Design review of an antibody Fv against large ribosomal subunit protein eL18

Target, eL18: MKRTGSTNSHLRKLISLLKKQERPLWHAVAEELEGPSRKRPHVNLYKIDKYTNDGDIVVVPGKVLGIGKLSHKVTVIALDFSASALNKIRKSGSNALPLTEGINAINKGATVRLMKG

Starting Fv: VH: EVQLVQSGAEVKKPGASVKVSCKASGYNVLIYSMHWVRQAPGQGLEWIGGIYLLFDEIKYRQKFQGRVTMTADTSTSTVYMELSSLRSEDTAVYYCARIVGYFLFSSSPSGFAVWGQGTLVTVSS VL: DVQVTQSPSSLSASVGDRVTITCRSSQSLLNSYGLNALSWYLHKPGKAPQLLIYEADFRASGVPDRFSGSGSGTDFTLTISSLQPEDFATYYCMQGLEYPYTFGQGTKVEIK

Co-folded model of the target and the binder:
């Protein structure tokens, strides 16, 4: 299926990999990424902080933005990060991972939250 | 644990080819790019090229373009580097190396965190 | 091609000394994420290179605290705060911003 606003061959190959995963989480992520880029979620750190607890894993099928801070340690897996977000996550002792590494890190039964806004 | 194990030392004549293997274990070889670096006697480190299987991306340093081929067998988690038309100046220790695990979308490597043990290739008449 | 140049080419030092090595790039290594595509390696004869620092200032796993990296853009420094016997080696910086990836010429750290 062709989606408006996506011509990136890397993105298409990432979507194909996500669809091959067994966990429904990755199929949901693939669905979000197939849509137009303007409709992908942009999630600021203050939202992640509000809806997570220490040790949680969160997946964002879009971009993580740098407004706010993280008051506890989380693992944030996303399509993309702003420079500000990436820097703040790393300095807080939290983890920022690309989606490809997230597949490797959480497919073994980990409990994760999908955040879309 | 993450490991890269390379094939053994090779002695070749000028004009021949060599194929060095790098077997990965402890991670999915599709997800991280694999690179080849060599060191000739008395010289520094030289990047040869890299392969990123997920994206079907292969890059070679221009001086090796046309003489080097990088391939993989995902069923055995093995990456190969073949260098043809060997010359005496190709005598070197050849290393495979995997990038750091914090890869973002960019193809730019953050650094090479895991290295194979090295393969000595000697080219002599 | 992006060139990186190290200084000095070699140095002599004693155990306990503070050592600094510089790496200068022909163009900025700052990427679109605000990270510098610059890494540092330790290399001993007969052994594979060992990653010390990546993205200019992040210490790799298992690397002792005496190693630190600094700098941004074109000028970078590796610092060893108190040199240990196992630190006598050749050190390389590498730029990973764009192909071909390039290493500095190396800095040999020798026992005084």

Heavy and light chain residues carry the prefixes H: and L:, and target residues have none. Numbering is sequential along each chain.

In the starting model, CDR-H1 meets Thr100 and Glu101, while CDR-H2 lies along the helix bearing His10, Lys13 and Leu17. CDR-H3 reaches loop residues Leu79 and Asp80, and the light chain covers Asp80, Leu86 and Arg90. All structures and outcomes here come from comparing computed models, and none is measured. Each step makes replacements in the baseline, the best design so far.

Step 1. With H:Phe105 to Tyr, predicted binding comes out about equal to the baseline. Either CDR-H3 ring rests against Leu79 and Asp80, and tyrosine also reaches Thr7. Elsewhere, L:Asp57 and L:Phe58 pick up Lys91. The added contacts bring no clear benefit, and phenylalanine stays.

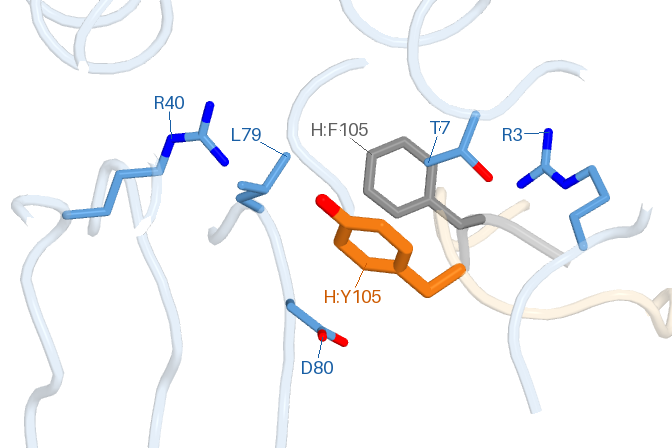
H:Phe105 to Tyr near Thr7, Leu79 and Asp80, with the old binder laid onto the new pose, the old side chain gray, the new one orange and target residues blue. These views use one predicted model apiece and draw its polar contacts as dashes; the text goes by what most predictions agree on, which may be fewer bonds.

Step 2. For L:Phe58 to Arg, computed binding to the target is much higher. This CDR-L2 position lies against Arg90 before and after, and H:Phe55 gains side-chain contact with Lys13. The replacement puts like charges close together, normally a penalty, so the local contacts do not explain the gain. This becomes the baseline.

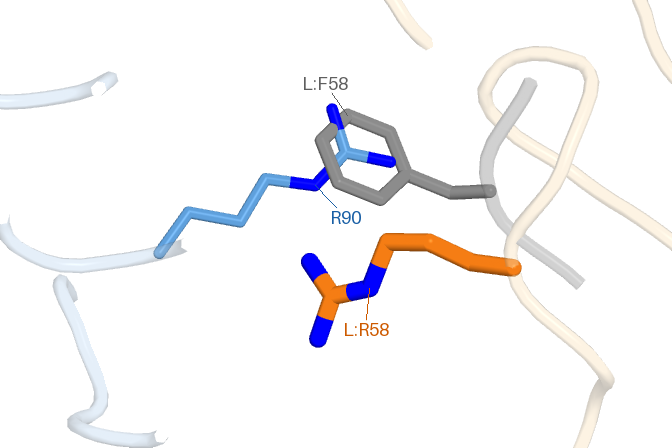
L:Phe58 to Arg beside Arg90.

Step 3. My read on H:Gly101 to Leu is probably no real difference in predicted affinity. In CDR-H3, glycine grazes Glu101, and leucine only brushes Pro98. The larger side chain apparently finds little target surface to bury, and the baseline stands.

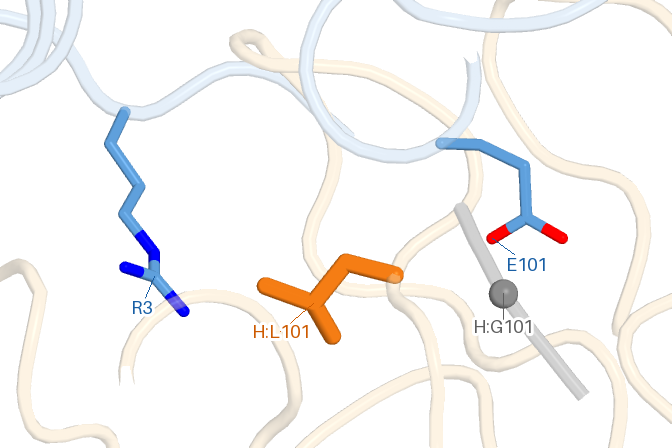
H:Gly101 to Leu, with Arg3 and Glu101.

Step 4. With H:Asn28 to Ile, H:Leu53 to Ile and H:Phe55 to Tyr, modelled binding roughly matches the baseline. H:Ile28 in CDR-H1 skims Ile103 and Asn104, where asparagine skims Leu17 and Asn104. In CDR-H2, neither residue at H:53 holds a contact. H:Tyr55 still leans on His10 and Lys13 but loses the backbone hydrogen bond to Lys13. The set is not kept.

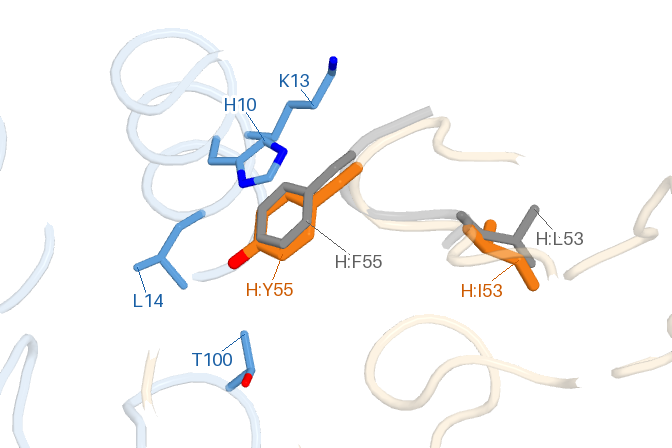
H:Phe55 to Tyr and H:Leu53 to Ile, with His10, Lys13, Leu14 and Thr100.

Step 5. For H:Leu54 to Val and L:Tyr33 to Met, predicted binding is far lower. In the baseline, H:Leu54 covers Lys13 and Leu17, while L:Tyr33 in CDR-L1 hydrogen-bonds to Asp80 and sits against Leu86. Valine has less reach and methionine lacks the ring and hydroxyl, so either could be responsible. The variant cannot be placed reliably enough to read its contacts, and it is dropped.

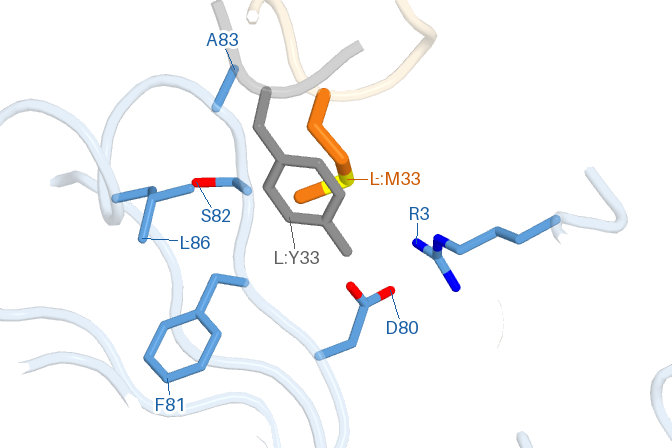
L:Tyr33 to Met, with Asp80, Phe81, Ala83 and Leu86.

Step 6. H:Phe105 to Arg with L:Tyr33 to Phe reads as a probable loss in predicted affinity. H:Arg105 trades ring contacts with Thr7, Leu79 and Asp80 for a salt bridge to Asp80. L:Phe33 touches Ala83 and Leu86 but has no hydroxyl to offer Asp80. The salt bridge may not repay the lost packing and hydrogen bond, though their costs cannot be separated. Neither replacement is kept.

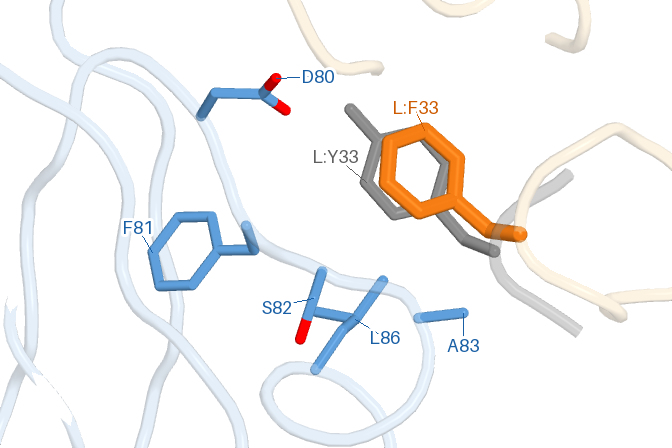
L:Tyr33 to Phe, with Asp80, Ala83 and Leu86.

Step 7. With H:Ile99 to Ala and H:Gly101 to Leu, computed binding comes out stronger than for the baseline. H:99 in CDR-H3 makes no lasting target contact in either form, and H:101 again shifts its glancing contact from Glu101 to Pro98. Since leucine alone is neutral in step 3, alanine appears to matter, by itself or in combination, perhaps by letting the loop settle differently. Both are carried forward.

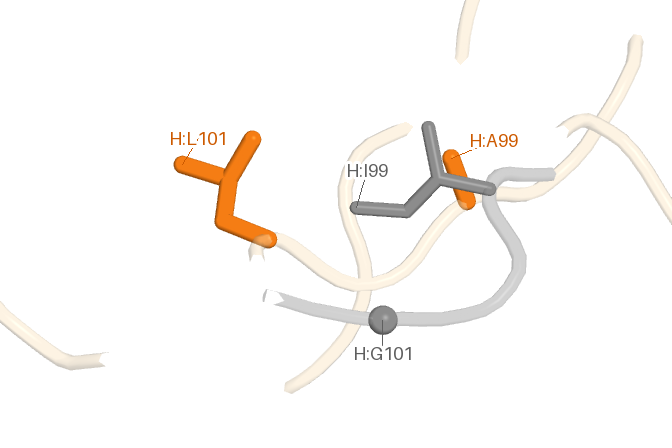
H:Gly101 to Leu and H:Ile99 to Ala, with the old binder laid onto the new pose.

Step 8. For H:Ile31 to Thr, H:Phe55 to Tyr and H:Ser107 to Asp, modelled binding is steady. H:Thr31 keeps Thr100 and turns a packing contact with Asn104 into a hydrogen bond, while H:Asn28 gains a backbone hydrogen bond there too. H:Tyr55 preserves the contacts with His10 and Lys13, and H:107 stays unengaged. The new bonds give no net advantage in this combination, so the baseline remains.

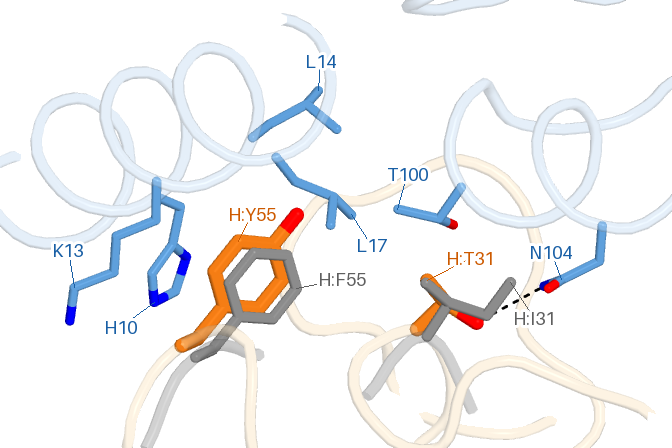
H:Phe55 to Tyr and H:Ile31 to Thr, with His10, Lys13, Thr100 and Asn104.

Step 9. My read on H:Tyr32 to His, H:Leu54 to Trp and H:Phe105 to Tyr is probably a large loss in predicted affinity. H:His32 hydrogen-bonds to Glu101, whereas tyrosine rests on it and bonds to Asn104. H:Trp54 keeps Lys13, adds a backbone hydrogen bond to it, and leaves Leu17 for Leu14 and Thr100. H:105 moves from grazing Asn8 to lying against Thr7. Meanwhile, H:Phe55 loses its hold on Lys13 and H:Glu57 its hydrogen bond to His10. The bulky indole may displace CDR-H2, but it is not tested alone. All three are discarded.

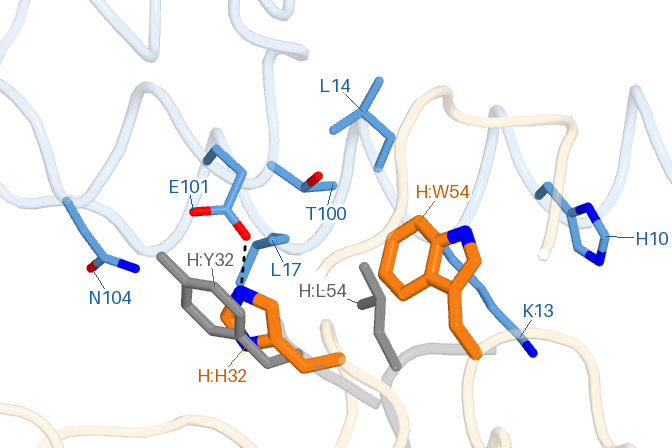
H:Leu54 to Trp and H:Tyr32 to His, with Lys13, Leu14, Leu17, Thr100 and Glu101.

Step 10. With H:Asn28 to Ile, H:Val29 to Phe and H:Ile31 to Thr, predicted binding comes out stronger. Previously peripheral, H:28 now nestles against Ile103 and Asn104, with a backbone hydrogen bond to the latter. H:Thr31 keeps Thr100 and also bonds to Asn104. H:29 has no persistent contact either way, and packing is lost between H:Phe55 and Lys13 and between H:Phe103 and Pro98. H:Ile28 and H:Thr31 each appear in earlier neutral sets, so the gain may depend on H:Phe29 or on the combination shaping CDR-H1. All three enter the baseline.

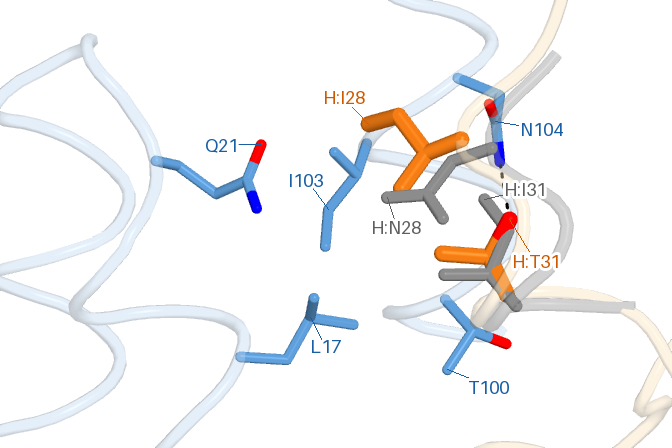
H:Ile31 to Thr and H:Asn28 to Ile, with Thr100, Ile103 and Asn104.

Step 11. For H:Phe55 to Thr, computed binding is lower. Threonine still meets His10 and adds a backbone hydrogen bond to Lys13, while H:Leu54 gains Leu14. Those contacts do not account for the loss, but a broad ring plausibly covers His10 better than a small polar side chain. Phenylalanine stays.

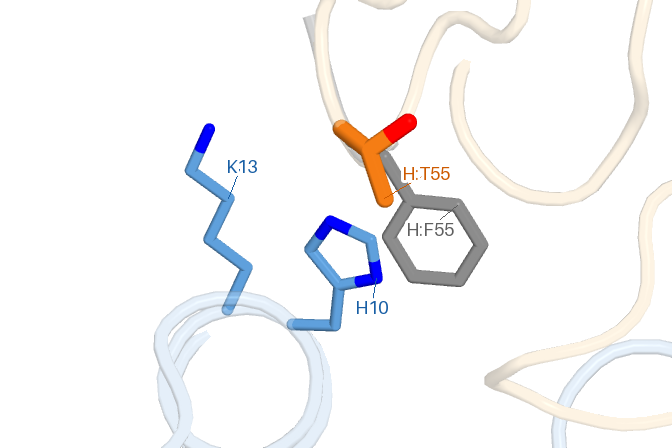
H:Phe55 to Thr, with His10 and Lys13.

Step 12. H:Phe55 to Tyr, H:Val100 to Gly and L:Tyr99 to Phe read as a probable gain in predicted affinity. H:Tyr55 keeps a ring on His10 and forms the backbone hydrogen bond to Lys13. H:Gly100 gives up most of valine's contact with Glu101, and L:99 in CDR-L3 remains unengaged. L:Leu35 loses Leu86, and L:Asp57 loses a salt bridge to Arg90. These changes, mostly losses, leave the gain unexplained. The set is adopted.

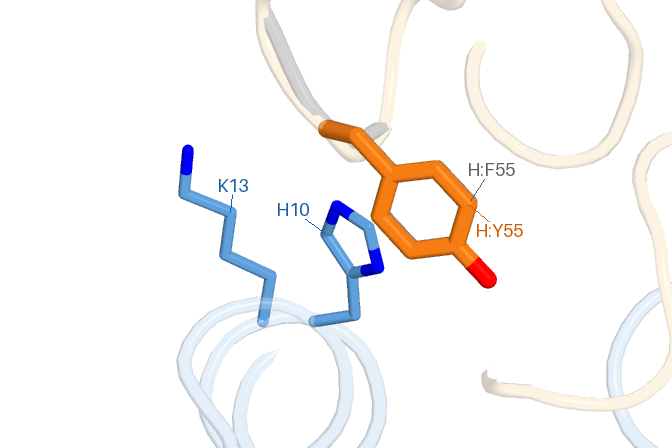
H:Phe55 to Tyr, with His10 and Lys13.

Step 13. With H:Leu104 to Ile, L:Tyr33 to Glu and L:Arg58 to Gln, modelled binding comes out far weaker. In the baseline, H:Leu104 fits against His10, Leu11 and Leu79, L:Tyr33 holds Asp80 and Leu86, and L:Arg58 lies along Arg90. The variant has no trustworthy placement. Repulsion between glutamate and Asp80 is plausible, but altered branching at H:104 or the missing arginine could also contribute. The baseline is retained.

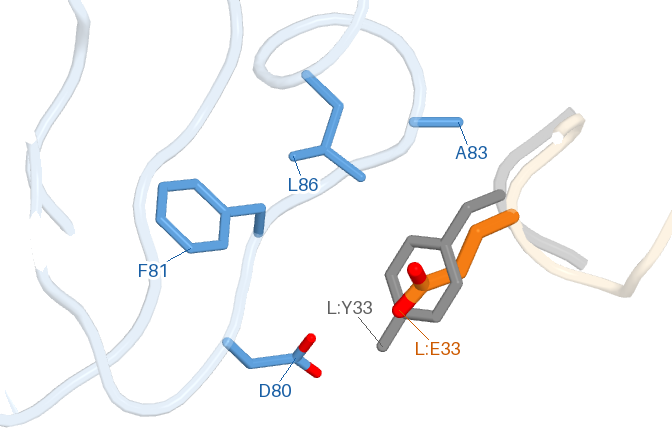
L:Tyr33 to Glu near Asp80, Phe81 and Leu86, with the variant laid onto the earlier design's pose.

Step 14. For H:Tyr102 to Phe and H:Gly111 to Pro, both in CDR-H3, predicted binding is steady. H:102 loses a faint contact with His10, and H:111 holds none either way. Elsewhere, H:Phe105 meets Leu79, H:Ser110 hydrogen-bonds to Glu101 and L:Leu35 regains Leu86. The pair seems tolerated but is not kept.

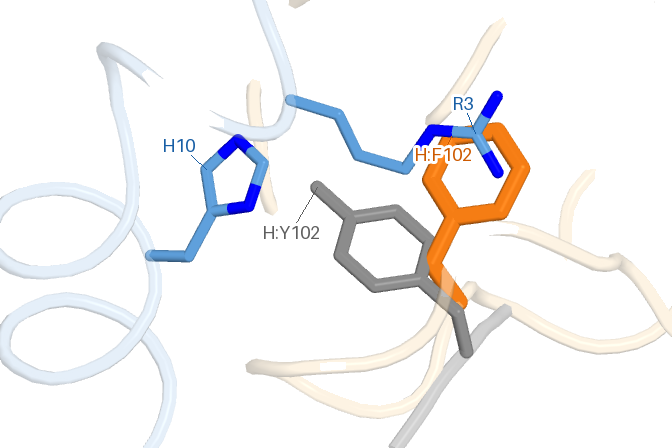
H:Tyr102 to Phe, with Arg3 and His10.

Step 15. My read on H:Tyr55 to Phe is probably no real difference in computed affinity. Phenylalanine retains His10 and the backbone hydrogen bond to Lys13, and also rests against that lysine. The hydroxyl looks dispensable, suggesting that the gain in step 12 owes more to one or both of the other replacements. Tyrosine stays.

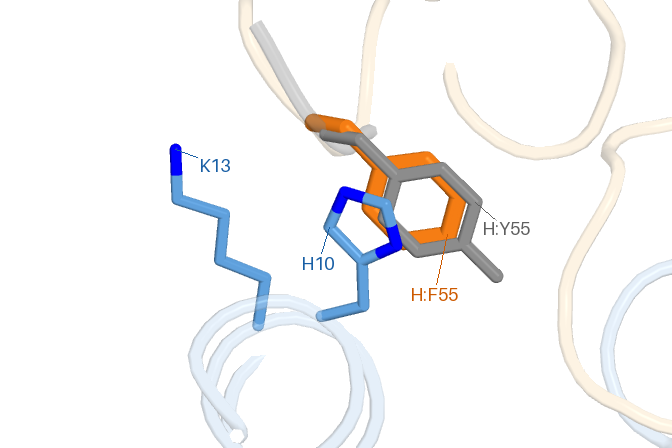
H:Tyr55 to Phe, with His10 and Lys13.

The best design comes from step 12 and accumulates the replacements of steps 2, 7, 10 and 12. Its interface is modelled with confidence, and it is predicted to bind far better than the start.

Final Fv: VH: EVQLVQSGAEVKKPGASVKVSCKASGYIFLTYSMHWVRQAPGQGLEWIGGIYLLYDEIKYRQKFQGRVTMTADTSTSTVYMELSSLRSEDTAVYYCARAGLYFLFSSSPSGFAVWGQGTLVTVSS VL: DVQVTQSPSSLSASVGDRVTITCRSSQSLLNSYGLNALSWYLHKPGKAPQLLIYEADRRASGVPDRFSGSGSGTDFTLTISSLQPEDFATYYCMQGLEFPYTFGQGTKVEIK

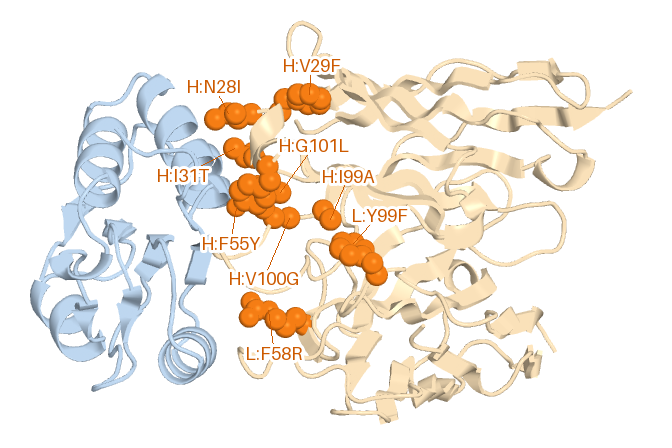
The whole final complex, with the target pale blue, the binder pale orange and side chains that differ from the start as orange spheres.

On the helix bearing His10, the predictions favor an aromatic ring at H:55, either Phe or Tyr. The best model flanks it with H:Leu54 against Lys13 and Leu17, H:Glu57 bonded to His10, and H:Leu104 spanning His10, Leu11 and Leu79. Along Thr100 to Asn104, they favor nonpolar contact mixed with hydrogen bonding, supplied by H:Ile28, H:Thr31, H:Tyr32 and H:Leu101. Small residues at H:99 and H:100 and phenylalanines at H:29 and L:99 accompany gains, possibly through loop shape.

Around Asp80 and Leu86, they favor the ring and hydroxyl of L:Tyr33, with H:Phe103 covering Phe81 and Leu86. At Arg90, L:Glu55 supplies a salt bridge, and L:Arg58 gives the clearest isolated gain despite its charge. The predictions argue against threonine at H:55. They also discourage replacing L:Tyr33 or H:Leu54, since every set that does so fares worse, although neither position is tested alone.